# Antibody Fv variants against a HigA2-like helix-turn-helix protein

A lysine in a target helix stood at the centre of this site, contacted by both antibody chains. It belonged to a bacterial HigA2-like helix-turn-helix domain-containing protein. All structures and outcomes here were computed, and none was tested experimentally.

Target sequence: MTDLKISKGSANVFADLGFGPQESQNLLLRSQTMVALVQWFHASGLTQAVAAKTLGVTQPRLNQLLKGKIEIFSLDALVNMATSAGMRVGLSIRPQTSVKVRTAAPAKRAPNTKQGLRAAG

Starting Fv: VH: QVQLVQSGAEVKKPGSSVKVSCKASGYTFTRYNIEWVRQAPGQGLEWMGIINPLLGITDYNQRFKGRVTITADESTSTAYMELSSLRSEDTAVYYCARTLRGWLGGLALWGQGTLVTVSS VL: DIVMTQTPLSLSVTPGQPASISCRSSQSLFSPGLPQSLHWYLQKPGQSPQLLIYEVSNRASGVPDRFSGSGSGTDFTLKISRVEAEDVGVYYCMQTFGKTPTFGQGTKLEIK

The two are predicted to dock like this:
């Protein structure tokens, strides 16, 4: 098979920012879903209160999403919100065209990378 | 070395616009939100808006009724805040500030402030 | 908008004595699954604000351990166990929980 890989040195901006491969993939999916939800909200003309009810979240949680606060949203939460908004969420999983025999040691930890499930304090 | 440096003081006439710049250095610009806060002379702090420079997501204090536009230029690591239809009550020091940890947290890093004076 | 009310608005303290500043919100800042986004800043004379405490009780880097924050819901407190001359300035609480972040009106701390 010919190498069909398009040169995408910036295909995952989180990898370019130095996040590890697992974290970068997760952040990319979360950010894409967040942008879709923000766009849905602005196109809807709804108030934040009504939109939050539609998404199945509190208004303060919607507020944090609208401010781009990626760290407090898990992919699960974002997919559930998107589904509640009537979006069709698909996942495409493909092998890399250039398979590395080993992934190196775990990516270095970003000091403050947290899943989006930090509870209210 | 990690810092936010703002453009210099400005004197403006009512009805005009001002655009304040905020240049980031010493850290990766797109990994943190930038927020804007103003302080009228002898007064407290007022939040104006936020940008996620990576995703381009913005949000604004509706008190300004669309007079505020916040942008970011990744190539120069610079955020901008433009305030239009200036009034005398817009006379204030305008600060940019960066979030503590990534796109979340309190405002840990502050610019030096930009005095904007609106007078006829 | 959530109104943040600080008390007192002014405070004169003898060096070495404790100080306490209250911040009260017009709405609870608690929501399951979110941190309580209440932060404290000090603005020293002629300077930009600086972060002291984030998310109620966490000291920012470089902040002395004589500063502490506590509280929940609508009532929050900043304490200074032993006031020093360098602590002079205006203290602000800030909520980033609601639709529009807001600050308290400020508490001026002076040395007596």
């Amino acid at each position: 098979m010919t190498d069909l890989k398009i040169s995408k040195g910036s295909a995952n901006v989180f990898a370019d920012l130095g996040f590890g491969p697992q974290e970068s993939q997760n952040l990319l999916l979360r950010s894409q879903t967040m942008v879709a939800l923000v766009q849905w909200f602005h196109a809807s003309g709804l108030t934040q209160a009504v939109a939050a009810k539609t998404l199945g979240v509190t208004q303060p949680r919607l507020n944090q999403l609208l401010k781009g606060k990626i760290e407090i949203f898990s992919l699960d939460a974002l997919v559930n919100m998107a589904t509640s908004a009537g979006m069709r969420v698909g996942l495409s999983i493909r092998p890399q065209t250039s398979v590395k025999v080993r992934t190196a040691a775990p990516a270095k930890r970003a000091p403050n990378t947290k899943q989006g499930l930090r509870a209210a304090g | 070395q990690v810092q936010l440096v703002q453009s210099g003081a400005e004197v403006k006439k009512p009805g005009s616009s001002v655009k304040v710049s905020c240049k980031a250095s010493g850290y990766t610009f797109t990994r943190y939100n930038i927020e804007w806060v103003r302080q009228a002379p002898g007064q407290g702090l007022e939040w104006m808006g936020i940008i996620n420079p990576l995703l381009g997501i913005t949000d604004y204090n509706q008190r300004f009724k669309g007079r505020v536009t916040i942008t970011a230029d990744e190539s120069t690591s610079t955020a901008y805040m433009e305030l239009s239809s200036l009034r005398s009550e817009d006379t204030a020091v305008y600060y940019c500030a960066r979030t503590l940890r990534g796109w979340l947290g309190g405002l840990a890093l502050w610019g030096q402030g930009t005095l904007v004076t609106v007078s006829s | 908008d959530i109104v943040m009310t600080q008390t007192p608005l002014s405070l004169s303290v003898t060096p070495g004595q404790p100080a306490s500043i209250s911040c009260r919100s017009s709405q609870s800042l608690f929501s399951p699954g979110l941190p309580q986004s209440l932060h404290w800043y000090l603005q020293k004379p002629g300077q930009s604000p600086q972060l002291l405490i984030y998310e109620v009780s966490n000291r920012a880097s470089g902040v002395p351990d004589r500063f502490s924050g506590s509280g929940s819901g609508t009532d929050f407190t900043l304490k200074i166990s032993r006031v020093e001359a360098e602590d002079v300035g205006v203290y602000y609480c800030m909520q980033t929980f609601g639709k529009t972040p807001t600050f308290g009106q400020g508490t001026k701390l002076e040395i007596k």

Numbering is sequential along each chain. H: and L: mark the binder's heavy and light chains, and target residues have no prefix.

In the starting model that lysine, Lys67, lay against H:Trp47, H:Ile50 and L:Pro101 and formed a salt bridge with H:Asp59. Heavy-chain loops covered a hydrophobic patch around Phe14 and the stretch from Gly68 to Ile72, while the light chain met Gln48, Pro60 and Gln64. Each candidate was made from the best design so far, called the working design, and compared with it.

## 1. L:K99V/L:P101N

L:K99V/L:P101N, in CDR-L3, was predicted to improve binding. L:Val99 kept the lysine's contact with Gln48 and its backbone hydrogen bond to Lys67, whereas L:Asn101 only grazed Lys67, where proline had packed. The backbone of L:Phe97 gained a hydrogen bond to Asn63. Removing a positive charge near Lys67 may have helped, but neither substitution was tested alone. Both entered the working design.

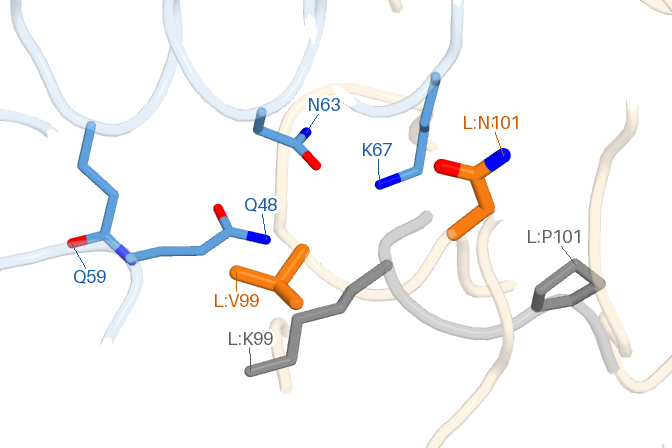
L:K99V/L:P101N near Gln48, Asn63 and Lys67, with old side chains gray, new ones orange and target residues blue. These views use one predicted model apiece and draw its polar contacts as dashes; only those that persist from model to model count as bonds in the text.

## 2. L:S31D

Predicted affinity increased with L:S31D in CDR-L1. Serine had only brushed Thr58 and Pro60, but aspartate hydrogen-bonded to Thr58, a loop residue. L:Leu34 also reached Ile72, although L:Phe97 lost its backbone hydrogen bond to Gln64. A carboxylate is a good acceptor, and its charge may have suited nearby Arg61. The substitution was carried forward.

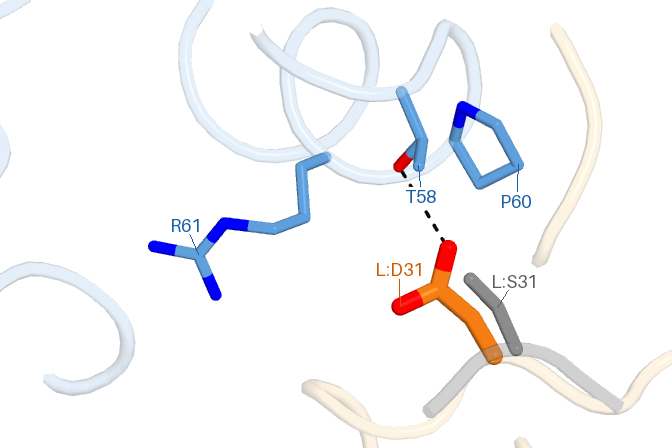
L:S31D beside Thr58, Pro60 and Arg61.

## 3. H:N33Y/H:N52I

H:N33Y/H:N52I was predicted to impair binding severely. H:Asn33 in CDR-H1 and H:Asn52 in CDR-H2 had hydrogen-bonded to the backbone of Lys67 and Gly68, respectively. The candidate could not be placed reliably, so its contacts were unknown. Small amides probably fitted this stretch of backbone better than a bulky ring and a nonpolar branch. Both asparagines stayed.

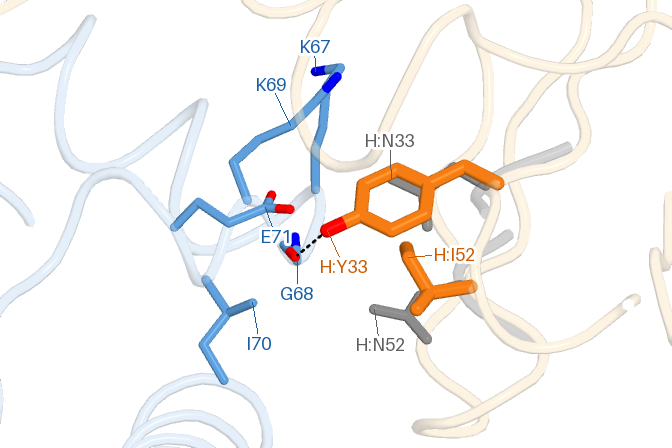
H:N33Y/H:N52I with Lys67, Gly68 and Lys69.

## 4. H:G102Y/L:L34S

With H:G102Y/L:L34S, predicted affinity decreased sharply. L:Leu34 in CDR-L1 had rested against Pro60, Arg61, Gln64 and Ile72, while serine scarcely reached Arg61, and the bond from L:Asp31 to Thr58 disappeared. In CDR-H3, glycine had skimmed Glu71 and tyrosine now met Phe19. H:Ile57 also picked up Met34. The light-chain losses may have outweighed these gains, though the tyrosine could have carried its own cost. The pair was dropped.

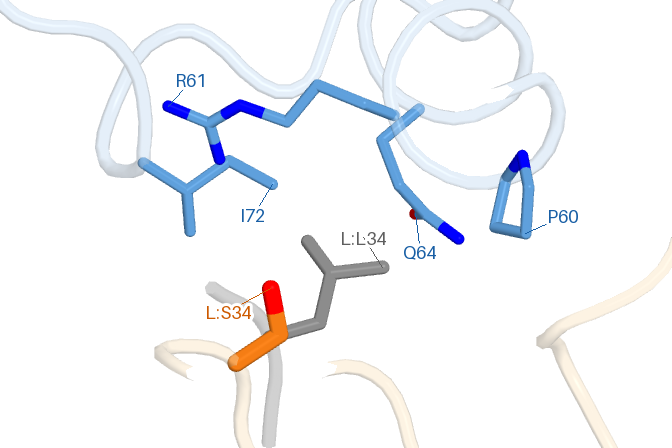
L:L34S among Pro60, Arg61, Gln64 and Ile72.

## 5. L:D31K

L:D31K caused a large decrease in predicted affinity. Lysine lay against Thr58 without the aspartate's hydrogen bond, the binder shifted, and L:Leu34 came away from Gln64. Replacing an acceptor with a positive charge near Arg61 was a plausible cause. The working design kept aspartate.

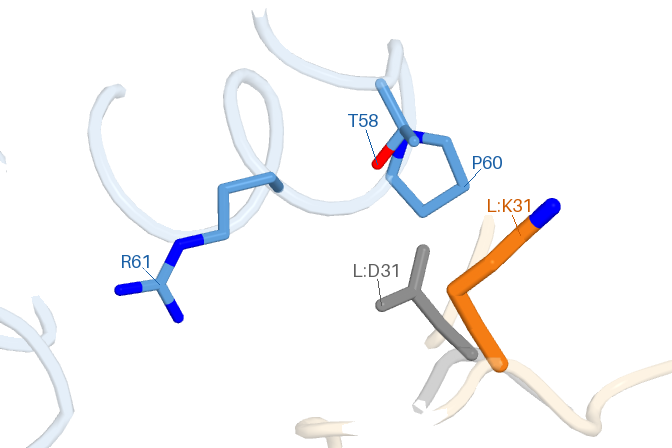
L:D31K near Thr58, Pro60 and Arg61.

## 6. L:D31T

L:D31T was predicted to impair binding greatly and was not kept. Threonine lost the hydrogen bond to Thr58 and made only glancing contact with Pro60, while L:Leu34 parted from Pro60, Arg61 and Gln64. Since a neutral residue also fared badly, charge repulsion could not be the whole explanation at this position. Aspartate may have anchored CDR-L1 so that the leucine stayed seated.

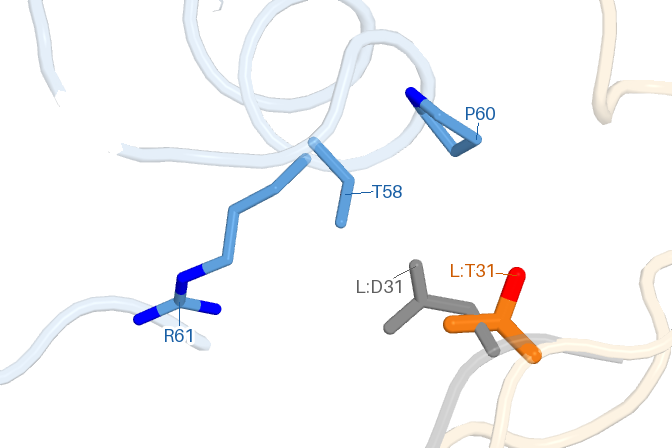
L:D31T alongside Thr58, Pro60 and Arg61.

## 7. H:I57Y

H:I57Y, in CDR-H2, decreased predicted affinity steeply. Tyrosine retained the isoleucine's contacts with Val38, Lys67 and Gly68 and added Leu4, but neighbouring H:Leu55 lost Val35. The larger ring may have disturbed the fit of the loop, at a cost that the added contact did not repay. Isoleucine remained.

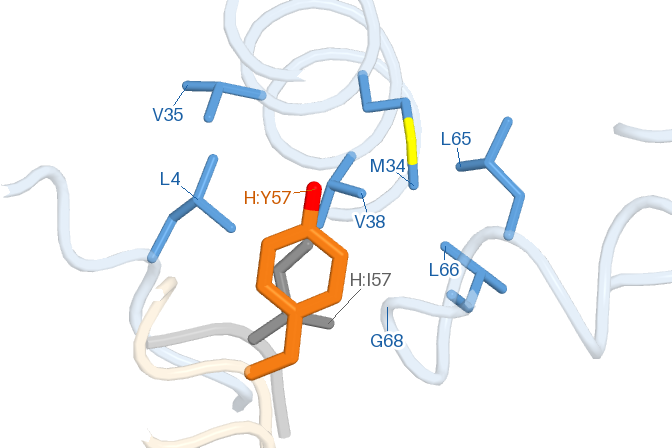
H:I57Y with Leu4, Val35, Val38 and Gly68.

## 8. H:N52Y/L:L34V

The pair H:N52Y/L:L34V was predicted to impair binding substantially. H:Tyr52 leaned on Gly68 in place of the asparagine's hydrogen bond. H:Leu55 lost Ile70, and H:Trp103 lost its backbone hydrogen bond to Glu71. L:Val34 held Pro60, Arg61 and Gln64 but ceded Ile72 to L:Pro35, while L:Asp31 gained Pro60. The heavy-chain changes looked more disruptive, although the effects could not be separated. Neither substitution was retained.

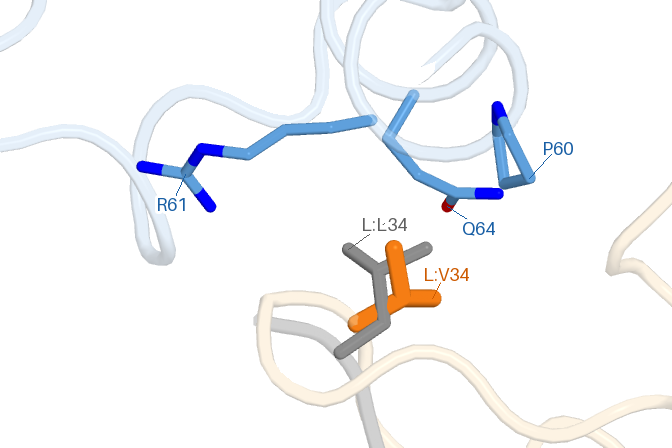
L:L34V near Pro60, Arg61 and Gln64, with the old binder superimposed on the new pose.

## 9. H:I57L

Predicted affinity decreased with H:I57L. Leucine kept Val38 but gave up the isoleucine's contacts with Lys67 and Gly68. Elsewhere, L:Phe97 regained its backbone hydrogen bond to Gln64. Together with the tyrosine result, this suggested that shape mattered here as well as hydrophobicity, and the β-branched isoleucine stayed.

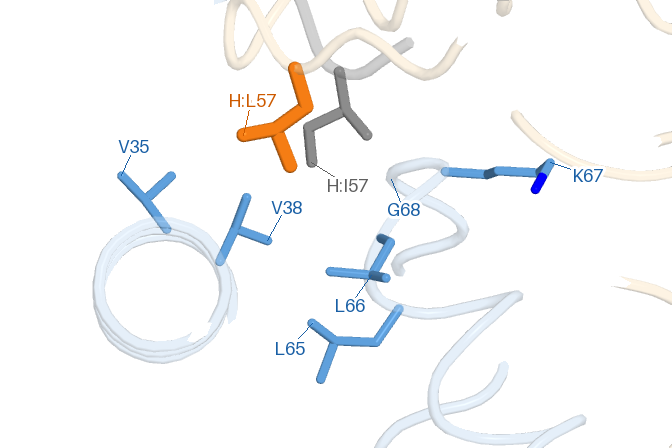
H:I57L beside Val38, Lys67 and Gly68.

## 10. H:L54W/L:N101Y

H:L54W/L:N101Y was predicted to impair binding. H:Leu54 in CDR-H2 had nestled against Val13, Phe14 and Leu17, whereas tryptophan lay on the target's Ser31. L:Tyr101 turned a faint touch on Lys67 into packing and hydrogen-bonded to Lys69, but L:Leu34 lost Ile72 and L:Val99 lost Gln48. Leaving the hydrophobic patch may have cost more than the tyrosine supplied, though either substitution could have contributed. Both were set aside.

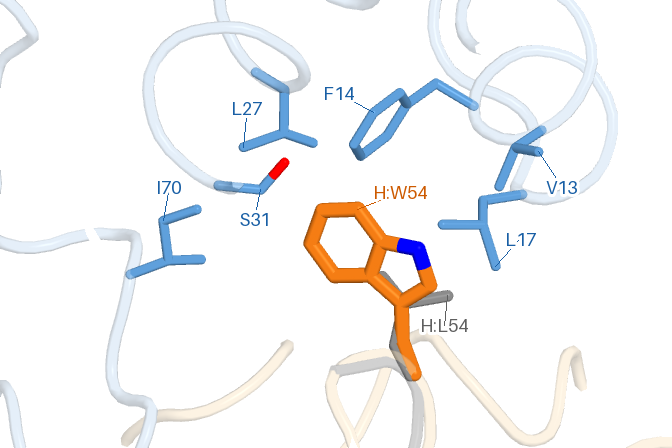
H:L54W with the target's Val13, Phe14, Leu17 and Ser31.

## 11. H:L54M

H:L54M decreased predicted affinity. Methionine touched Phe14 but missed Val13 and Leu17, which leucine had also covered. As with tryptophan, a nonpolar replacement did not reproduce the packing, perhaps because leucine's compact, forked end matched the patch more closely. Leucine was retained.

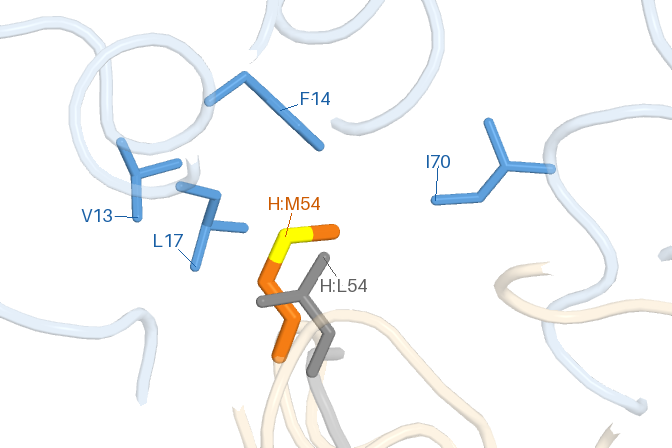
H:L54M near Val13, Phe14 and Leu17.

## 12. H:L104F/L:D31Y

H:L104F/L:D31Y brought a large decrease in predicted affinity. In CDR-H3, phenylalanine contacted Lys69, Glu71 and Ile72 as leucine had. L:Tyr31 exchanged the Thr58 hydrogen bond for packing against Arg61, and L:Leu34 lost Pro60, Arg61 and Gln64. A new backbone hydrogen bond from L:Thr96 to Lys69 and contact between L:Val99 and Asn63 did not compensate. The resemblance to L:D31T pointed toward the missing aspartate, without clearing the phenylalanine. The working design stood.

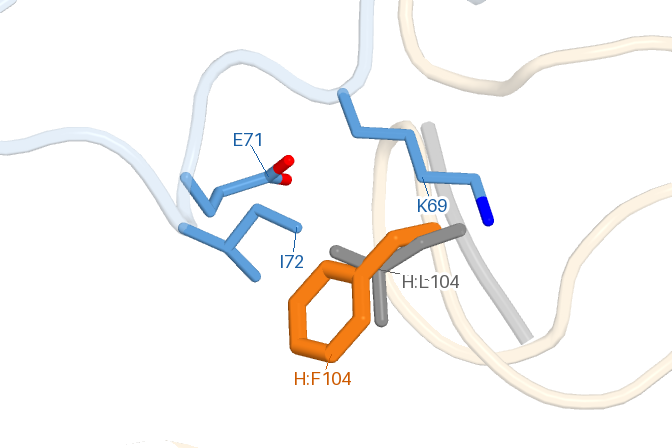
H:L104F beside Lys69, Glu71 and Ile72.

## 13. L:V99L

L:V99L left predicted affinity essentially unchanged. Leucine preserved the contact with Gln48 and the backbone hydrogen bond to Lys67, and also reached Asn63. L:Phe97 gained a backbone hydrogen bond to Gln64 as L:Gly98 lost its own to Asn63. These changes may have cancelled out, and valine stayed in the working design.

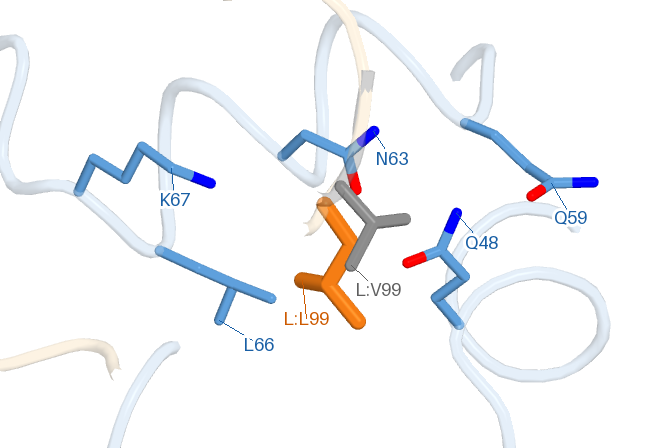
L:V99L among Gln48, Asn63 and Lys67.

## 14. H:L104K/L:L34T

Together, H:L104K/L:L34T were predicted to impair binding. Lysine maintained the leucine's contacts with Lys69, Glu71 and Ile72, presumably through its aliphatic stem. L:Thr34 only brushed Arg61, where leucine had spanned Pro60, Arg61, Gln64 and Ile72. That loss echoed the serine variant and offered the likelier explanation, although the added charge could also have mattered. Neither substitution went forward.

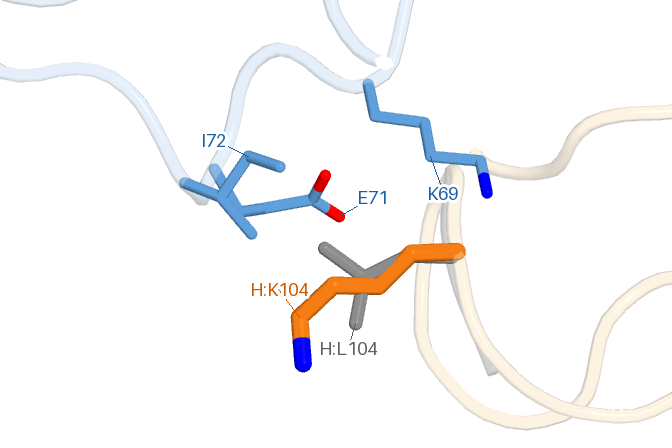
H:L104K near Lys69, Glu71 and Ile72.

## 15. H:D59I/L:D31G

Predicted affinity decreased greatly with H:D59I/L:D31G. The pair removed both the CDR-H2 carboxylate that had formed a salt bridge with Lys67 and the CDR-L1 carboxylate that had bonded to Thr58. No dependable binding arrangement emerged, so new contacts could not explain the result. Losing a polar anchor on each chain was a reasonable inference. Both aspartates were kept.

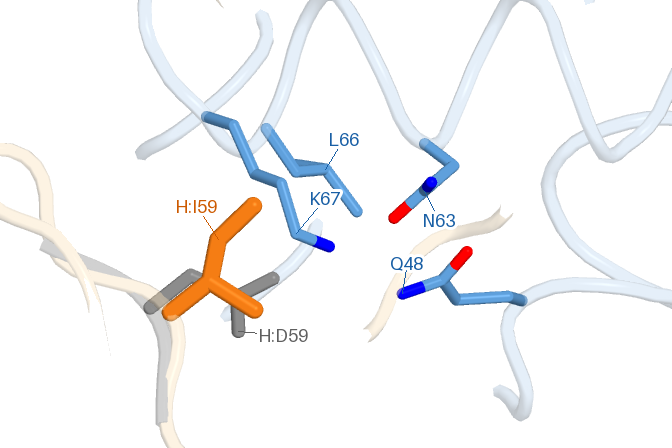
H:D59I near Asn63, Leu66 and Lys67, with the variant superimposed on the earlier design's pose.

## 16. H:N33D

H:N33D was predicted to impair binding and was not adopted. Aspartate formed a salt bridge with Lys69 in place of the asparagine's hydrogen bond to the Lys67 backbone. H:Ile57 gained Met34 and L:Asp31 gained Pro60, but L:Leu34 lost Ile72 and L:Val99 lost Gln48. Asparagine can donate a hydrogen bond to a backbone carbonyl and charged aspartate cannot, which may have mattered more than the new charge pair.

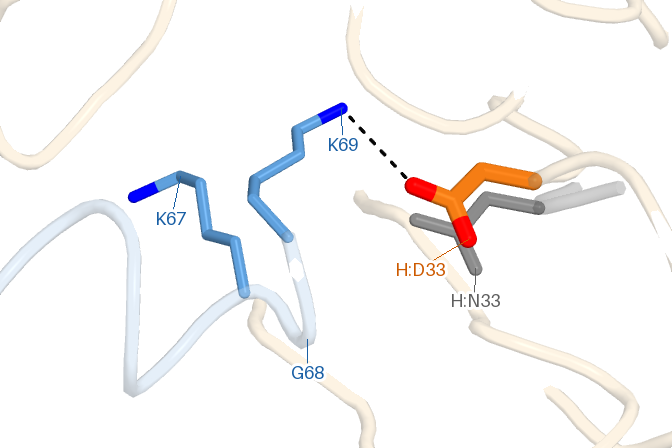
H:N33D alongside Lys67, Gly68 and Lys69.

## The final design and what the target favored

The best design was candidate 2, carrying L:S31D/L:K99V/L:P101N. Its predicted affinity was far higher than that of the starting Fv, and its interface was modelled with moderate confidence.

Final Fv: VH: QVQLVQSGAEVKKPGSSVKVSCKASGYTFTRYNIEWVRQAPGQGLEWMGIINPLLGITDYNQRFKGRVTITADESTSTAYMELSSLRSEDTAVYYCARTLRGWLGGLALWGQGTLVTVSS VL: DIVMTQTPLSLSVTPGQPASISCRSSQSLFDPGLPQSLHWYLQKPGQSPQLLIYEVSNRASGVPDRFSGSGSGTDFTLKISRVEAEDVGVYYCMQTFGVTNTFGQGTKLEIK

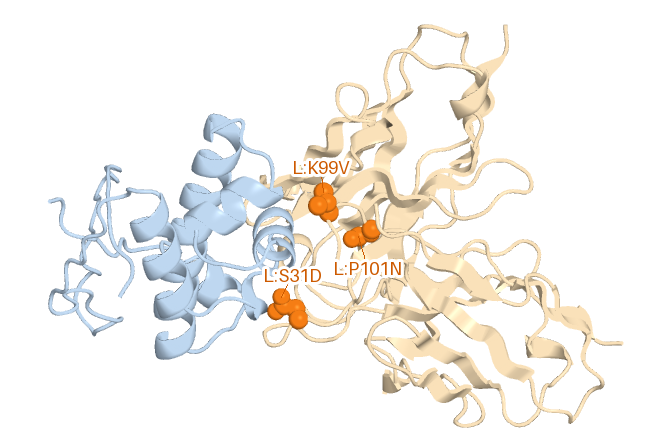
The whole final complex, with the target pale blue, the binder pale orange and side chains that differ from the start as orange spheres.

The predictions favored short polar side chains with specific partners: L:Asp31 at Thr58, H:Asn33 and H:Asn52 along the backbone of Lys67 and Gly68, and H:Asp59 opposite the charge of Lys67. Single substitutions supported L:Asp31 and H:Asn33, while the evidence for the others came from pairs.

Around these, the models preferred branched aliphatic residues: H:Leu54 on Val13, Phe14 and Leu17, H:Ile57 on Val38, Lys67 and Gly68, and, judging from paired substitutions, L:Leu34 between Pro60 and Ile72. H:Leu55, H:Trp103 and H:Leu104 packed around Ile70 to Ile72 but were never varied alone. CDR-L3 made its hydrogen bonds through its backbone and accepted either valine or leucine at L:99.

The predictions argued against replacing L:Asp31, shortening L:Leu34, putting aromatic rings at the tested CDR-H2 positions, or trading hydrogen bonds to the target backbone for new side-chain contacts.